Shaping a minibinder for a universal stress protein

A tryptophan, the only one in the binding site, sits on a helix of our target, a universal stress protein from Streptomyces mirabilis. The site runs from there across a neighbouring helix to the edge of a sheet. Every structure and effect described here is computed, and none has been confirmed by experiment.

The target sequence, possibly one domain of the protein, is: MRAGELPEDERVPVVDGSPPSTAPYLPVVLGLDPDASADDLIGYAFGTAAVRSAPLHVVHPWTLPAGTLRPWRHRFPGTTVREHRVDGDPGPRLLEASARAGLLVVGRRTGRGPGRAARSLIRHAGCPVAVVPHD

The 63-residue starting binder is: MRDYEIYFPSDEARDRKAAEAAEILARLRREGPPPEDPLFERALAFLQQDYAEILREYERRRR

Here is the predicted structure of the unmutated complex.
């Protein structure tokens, strides 16, 4: 029993009766740009997955150097990471994955807006989309 | 300072994000002090900022 009454408007919205699941939170999906080394982007995705206790799914081109994710896996050893290699643009795979994801994470170059693929994801994704600047 | 942007495809997605954030924050309070890793702390701060912004939007809509 709470002590006294609180102002009802300061209560955080609680979604009781949501999906009947005590299962892990839905995955964070990270899309990596074939041309970018994006420590800020990867770090955000790993940190966010860790905070959410969620799996991290990484969709990246086959040209991503082997071992790129290794330091991040070591820094966040409790985070389940699955890699999905694609040939070419990861956009279609990211859109497909968004239907079962809790957050979609993509990058943009600092000082530029989101590219065509990112804009398409913003319009059509089944989950929130975080657009993280990087150089 | 926050540089990233978050886009919600629908009010449903925003509501789900808020519910998830509330659950995550409640869980972290039960687990005690969070790790002192700067990347974890930064991600947690972003989650808190996103949640606060959603709550402010709810307040605006009630008027």
């Amino acid at each position: 029993m709470r002590a006294g009454e609180l102002p009802e408007d300061e209560r955080v919205p609680v979604v009781d009766g949501s999906p009947p699941s005590t299962a892990p939170y839905l995955p964070v999906v990270l899309g990596l740009d074939p041309d970018a080394s994006a420590d800020d982007l990867i770090g955000y995705a790993f940190g966010t997955a860790a905070v959410r206790s969620a799996p991290l799914h990484v969709v990246h081109p086959w040209t991503l150097p082997a071992g790129t994710l290794r330091p991040w896996r070591h820094r966040f050893p409790g985070t389940t990471v699955r890699e999905h290699r694609v040939d070419g643009d990861p956009g279609p795979r990211l859109l497909e994955a968004s239907a079962r994801a809790g957050l979609l994470v993509v990058g943009r170059r600092t000082g530029r807006g989101p590219g065509r693929a990112a804009r398409s994801l913003i319009r059509h994704a089944g989950c929130p989309v975080a657009v993280v600047p990087h150089d | 300072m926050r540089d990233y942007e978050i886009y919600f495809p629908s009010d449903e997605a925003r509501d789900r994000k808020a519910a998830e954030a509330a659950e995550i924050l409640a869980r972290l309070r039960r687990e005690g002090p969070p790790p002192e890793d700067p990347l974890f702390e930064r991600a947690l701060a972003f989650l808190q900022q996103d949640y606060a912004e959603i709550l402010r939007e709810y307040e605006r809509r009630r008027r």

The binder lays a short strand beside the target's Val129 and Val131, while its two helices cover the surface around target Val51 and Arg52. Each trial alters the current lead, which at first is this starting design.

Does a variant with Arg27Tyr and Phe40Trp outperform the current lead? No, it is predicted to bind far worse. Arg27, on the binder's first helix, hydrogen-bonds to target Ser53, and Phe40, on the second, rests against target Ala50 and Val51. The variant cannot be placed reliably, so its contacts are unknown. Losing the arginine or crowding a snug patch with tryptophan could each be responsible.

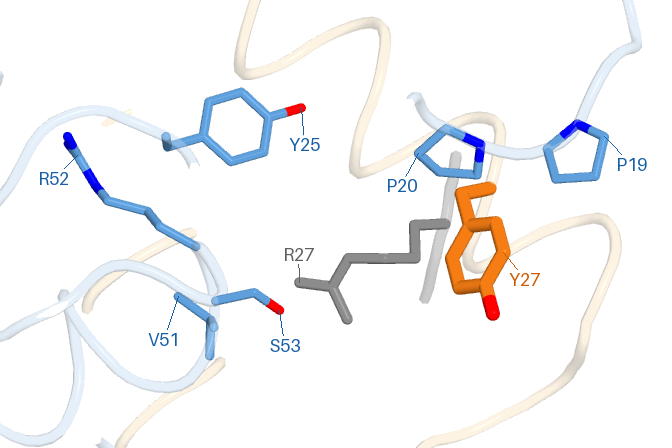
Arg27Tyr near target Tyr25, Val51, Arg52 and Ser53, with the old side chain gray, the new one orange and the target's residues blue. Here and below, any dashes link polar atoms that lie close in one sampled model; the discussion ignores those that don't recur across predictions.

Would Asp15Gln with Asp37Tyr help or hurt the interaction? They hurt, in the prediction. Binder position 15, in the first helix, has no lasting target contact either way. Asp37, in the binder's loop between helices, forms a salt bridge with target Arg75, and tyrosine replaces it with no stable contact. The binder shifts: its Pro9 and Leu47 reach target Pro128 and Val51, but its Leu39 and Phe40 leave target Trp72 and Ala50. The lost bridge is a plausible cause, though this pair cannot isolate it.

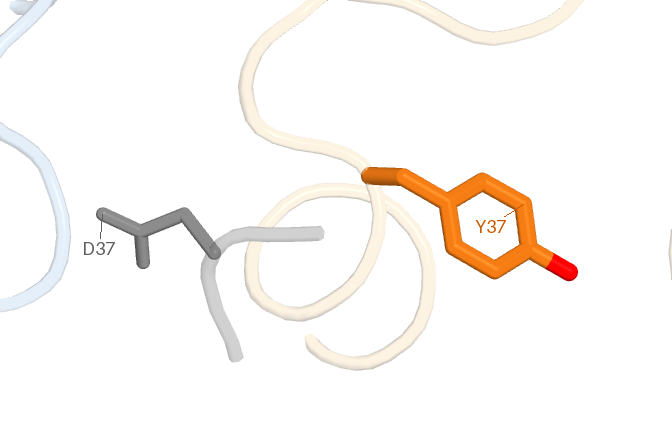
Asp37Tyr, with the old binder overlaid on the new pose and no target residue near enough to draw.

How does Tyr51Trp compare with the current lead? It probably underperforms by a wide margin in modelled binding. The binder's Tyr51, in the second helix, has no persistent contact with the target, yet with tryptophan there the complex takes no dependable arrangement. The contacts do not explain this.

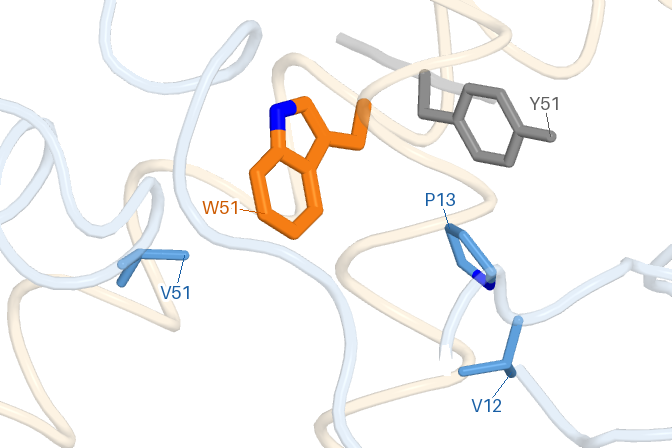
Tyr51Trp with target Val12, Pro13 and Val51.

Could you say whether Tyr7Asn is favourable for binding? It is predicted to be strongly unfavourable. Tyr7, on the binder's strand, lies against target Ile122 and Val131 while its backbone hydrogen-bonds to target Val129. With asparagine, the binder's position becomes uncertain. Asparagine could make the same backbone bond, but it is small, polar and less suited to a strand, so the ring probably helps hold the pairing by covering hydrophobic neighbours.

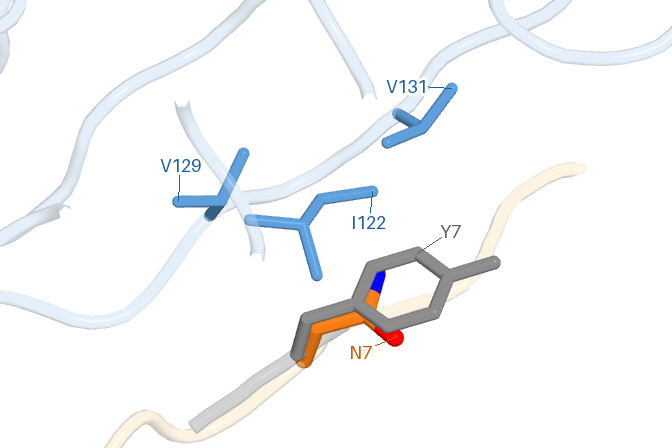
Tyr7Asn with target Ile122, Val129 and Val131.

Up, down or flat: where does binding go after Glu59Asn? Down, as computed. Glu59, near the end of the binder's second helix, makes no consistent target contact, and asparagine only grazes target Arg11. Asparagine suits helices less well and removes a charge, but the contacts offer no clear reason.

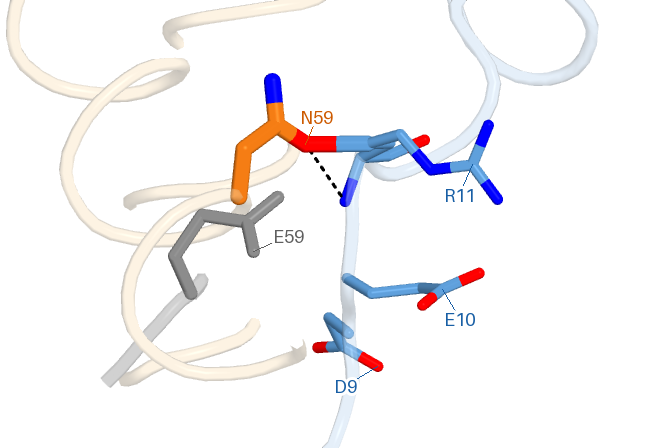
Glu59Asn with target Asp9, Glu10 and Arg11.

Does Tyr51Glu bind better than the current lead? No, its predicted binding is far worse. Neither side chain keeps a contact with the target. Since a larger ring and a charged side chain both fare badly here, the tyrosine may support the binder's own shape, although that is only an inference.

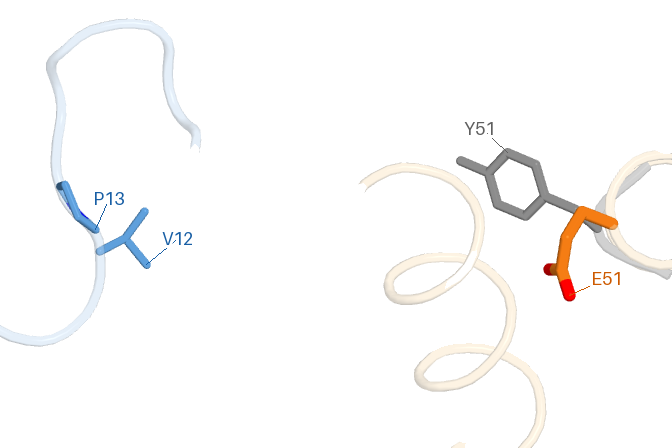
Tyr51Glu with target Val12 and Pro13.

Would Tyr4Val help or hurt? It is expected to hurt binding. Tyr4, just before the binder's strand, spans target Tyr44, Ala130 and Val132. Valine still meets Tyr44 and Val132 but loses Ala130, and a new contact between binder Pro9 and target Pro128 does not compensate. This hydrophobic patch seems to prefer a broad ring to a short branch.

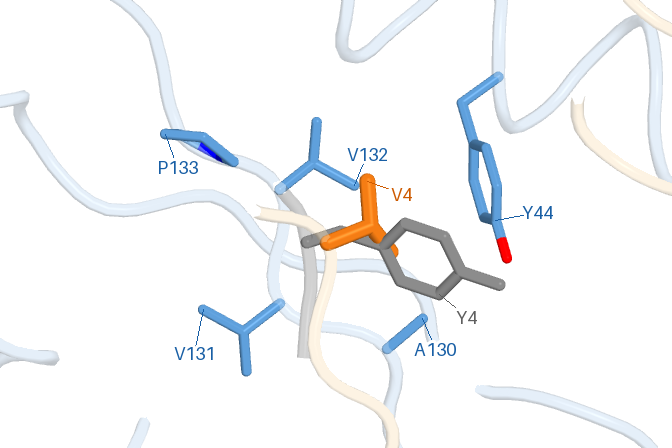
Tyr4Val with target Tyr44, Ala130, Val132 and Pro133.

How do Asp3Asn and Phe46Asp together affect the binder? The variant outperforms the current lead in predicted binding, and both substitutions are carried forward. Near the binder's N-terminus, Asp3 only brushes target Arg108 and Pro133, whereas Asn3 settles against Pro133. On the second helix, Phe46 leans on target Tyr44, which Asp46 hardly reaches. Elsewhere, binder Glu5 gains a salt bridge with target Arg108, and binder Ala43 meets target Val51. Removing the charge at position 3 may free Arg108 to pair with Glu5, but neither substitution can be credited alone.

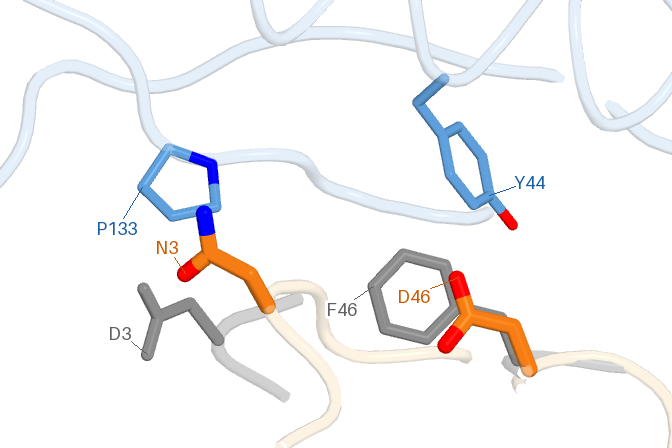
Asp3Asn and Phe46Asp with target Tyr44 and Pro133.

Is Arg27Gln a favourable change? No, it is unfavourable for modelled binding. In the current lead, binder Arg27 hydrogen-bonds to target Tyr25 and Ser53 and also lies along Tyr25. Glutamine holds none of these contacts. It can form hydrogen bonds, but it probably lacks the reach and the broad, flat tip that let arginine engage these loop residues.

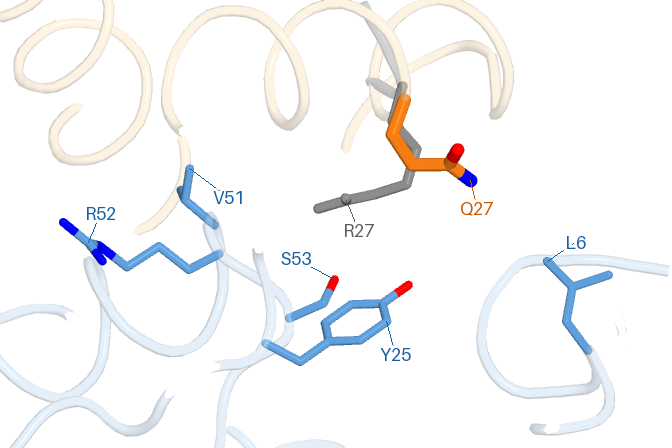
Arg27Gln with target Tyr25, Val51, Arg52 and Ser53.

Is binding up, down or flat after Pro9Ile? Far down, by prediction. Pro9 follows the binder's strand and nestles against target Ala125 and Cys127. Isoleucine meets target Arg123 and His124 instead. Both side chains are hydrophobic, so the likely difference is shape: proline is compact and fixes the backbone where the strand turns towards the first helix.

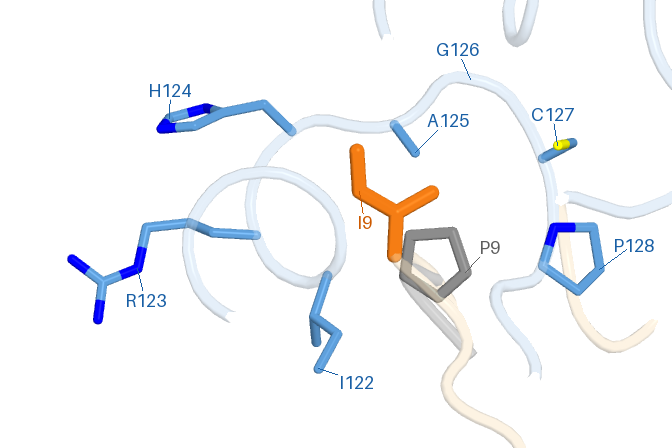
Pro9Ile with target Arg123, His124, Ala125 and Cys127.

Does a variant with Glu20Gln and Arg27Phe outperform the current lead? No, its computed binding is much poorer. On the binder's first helix, Glu20 forms a salt bridge with target Arg52, which glutamine reduces to a hydrogen bond. Phe27 has no polar tip and retains no hold on target Tyr25 or Ser53. Both losses may matter, and their shares cannot be separated.

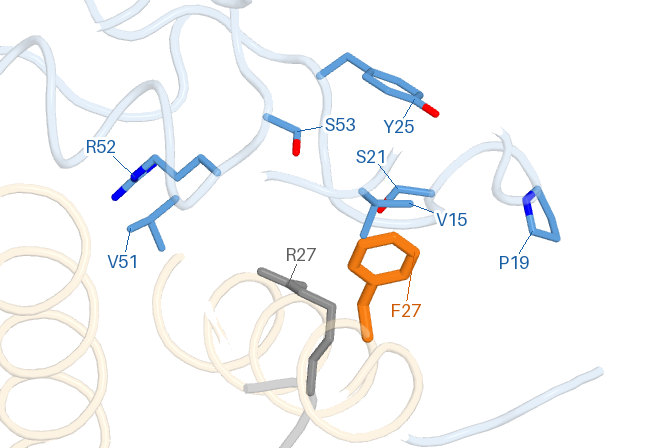
Arg27Phe with target Tyr25, Val51, Arg52 and Ser53.

Would Arg16Gln help or hurt? Neither, really: predicted binding is about the same, and the current lead stays. Arg16, in the binder's first helix, hydrogen-bonds to the backbone of target Gly126. Glutamine gives that up and only skims target Leu26, Ala101 and Gly102, while binder Ala13 gains a contact with target Cys127. Either the bond is worth little or the new contact offsets it.

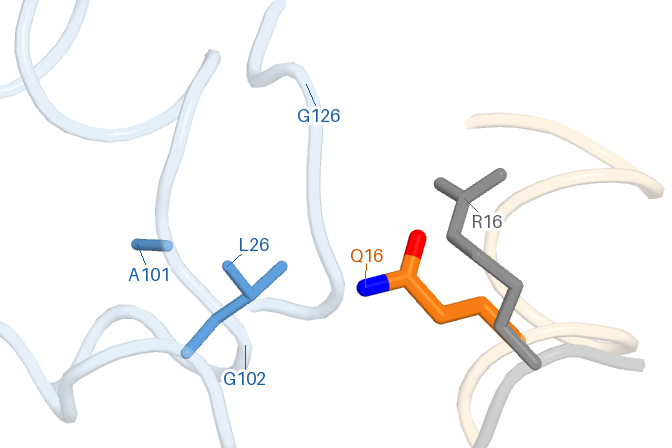
Arg16Gln with target Leu26, Ala101, Gly102 and Gly126.

How does Ala13Asn with Arg27Tyr measure up? It is predicted to bind far less well than the current lead. Ala13, early in the binder's first helix, sits against target Pro128, where a larger polar group may fit poorly. Tyr27 again removes the arginine that bonds to target Tyr25 and Ser53. No trustworthy placement emerges. Every variant lacking Arg27 has fared worse, though only glutamine was tried alone.

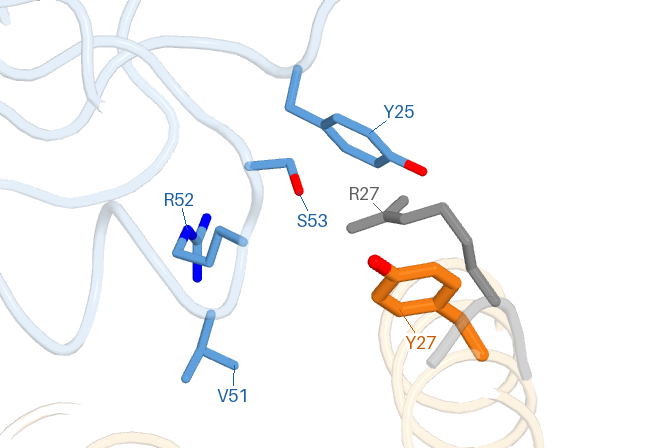
Arg27Tyr near target Tyr25, Val51, Arg52 and Ser53, with the variant overlaid on the earlier design's pose.

Could you say whether Lys17Tyr is favourable? Yes, it improves predicted binding and joins the current lead. Lys17, on the binder's first helix, puts a positive charge near the equally positive target Arg52. Tyrosine instead hydrogen-bonds to Arg52 and sets its ring against target Pro128, although binder Ala43 loses touch with target Val51. The gain probably comes from trading repulsion for a side chain that suits both a polar and a nonpolar neighbour.

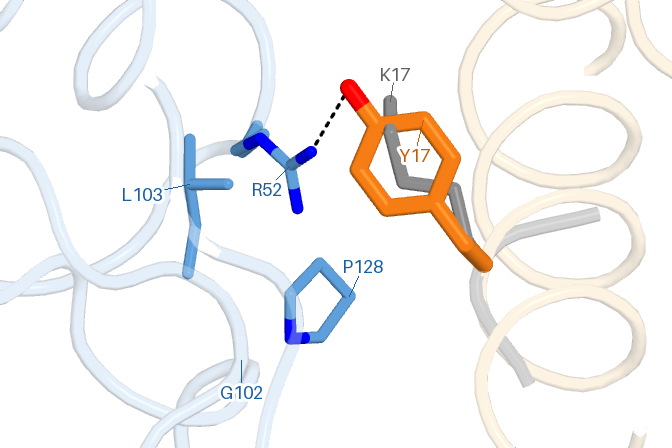
Lys17Tyr with target Arg52, Gly102, Leu103 and Pro128.

Up, down or flat after Tyr58Leu? Flat, in modelled binding, so the tyrosine stays. Position 58 lies late in the binder's second helix, and neither residue engages the target. Leucine suits a helix, and the ring appears dispensable here.

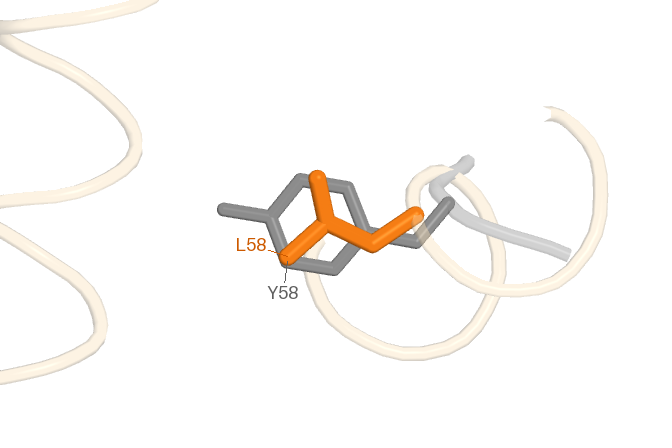
Tyr58Leu, with no target residue close enough to be shown.

Does a variant with Glu5Thr and Leu39Glu beat the current lead? No, it is expected to bind less well. On the binder's strand, Thr5 keeps the backbone hydrogen bond to target Val131 but loses the salt bridge to target Arg108. On the second helix, Leu39 fits against target Trp72, Arg75 and Phe76, whereas glutamate meets Gly43 and Trp72 and forms no bridge with Arg75. Binder Asp37 picks up target Phe76. The lost charge pair and the acid in an aromatic patch could each contribute.

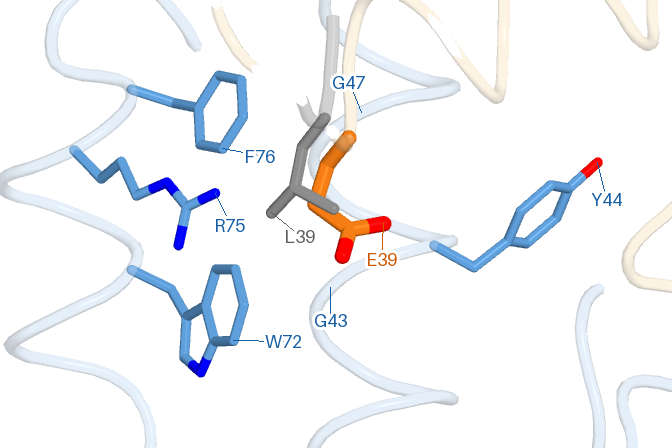
Leu39Glu with target Gly43, Trp72, Arg75 and Phe76.

Would Leu44Ala help or hurt? Neither: computed binding hardly changes, and the leucine stays. Leu44, on the binder's second helix, presses against target Val51. Alanine scarcely reaches it, but neighbouring binder Ala43 regains its contact with that valine, which may make up the difference.

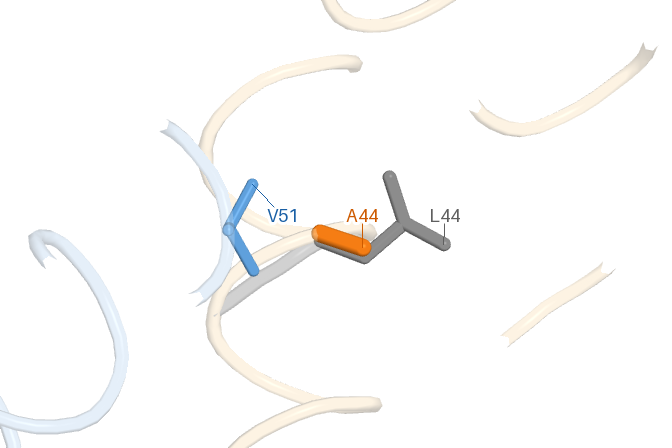
Leu44Ala beside target Val51, with the old binder overlaid on the new pose.

The best design overall carries Asp3Asn, Lys17Tyr and Phe46Asp. It is predicted to bind far better than the starting design, with a confidently modelled interface.

Its sequence is: MRNYEIYFPSDEARDRYAAEAAEILARLRREGPPPEDPLFERALADLQQDYAEILREYERRRR

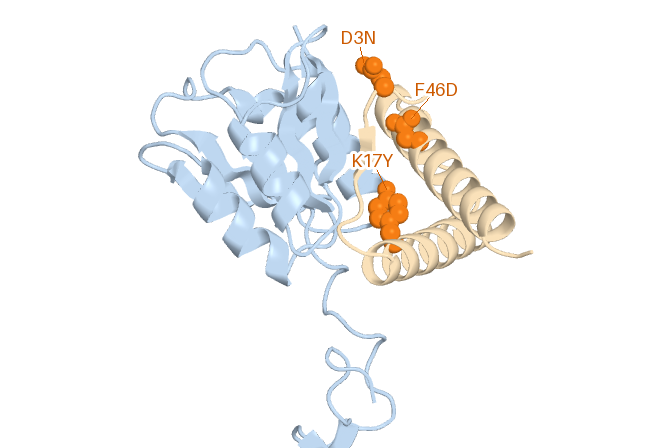
The whole final complex, with the target pale blue, the binder pale orange and the side chains that differ from the start as orange spheres.

So what does this target want? Along its sheet edge, the predictions favor a paired binder strand with aromatic rings at positions 4 and 7 and a compact proline at 9. Around target Arg52, they favor tyrosine at binder position 17, which also covers target Pro128. Binder position 27 does best with a long, polar arginine reaching target Ser53.

On weaker evidence, from paired substitutions, they favor acids at binder positions 5, 20 and 37 facing target Arg108, Arg52 and Arg75. The same caution applies to leucine at 39 against target Trp72 and Phe76, phenylalanine at 40 against target Ala50 and Val51, and the combination of Asn3 with Asp46.

Binder positions 16, 44 and 58 tolerate the substitutions tried. The predictions argue against placing a positive charge beside target Arg52, shrinking the binder's rings at 4 and 7, or assuming that a residue without target contacts is free to change, as the binder's Tyr51 and Glu59 show.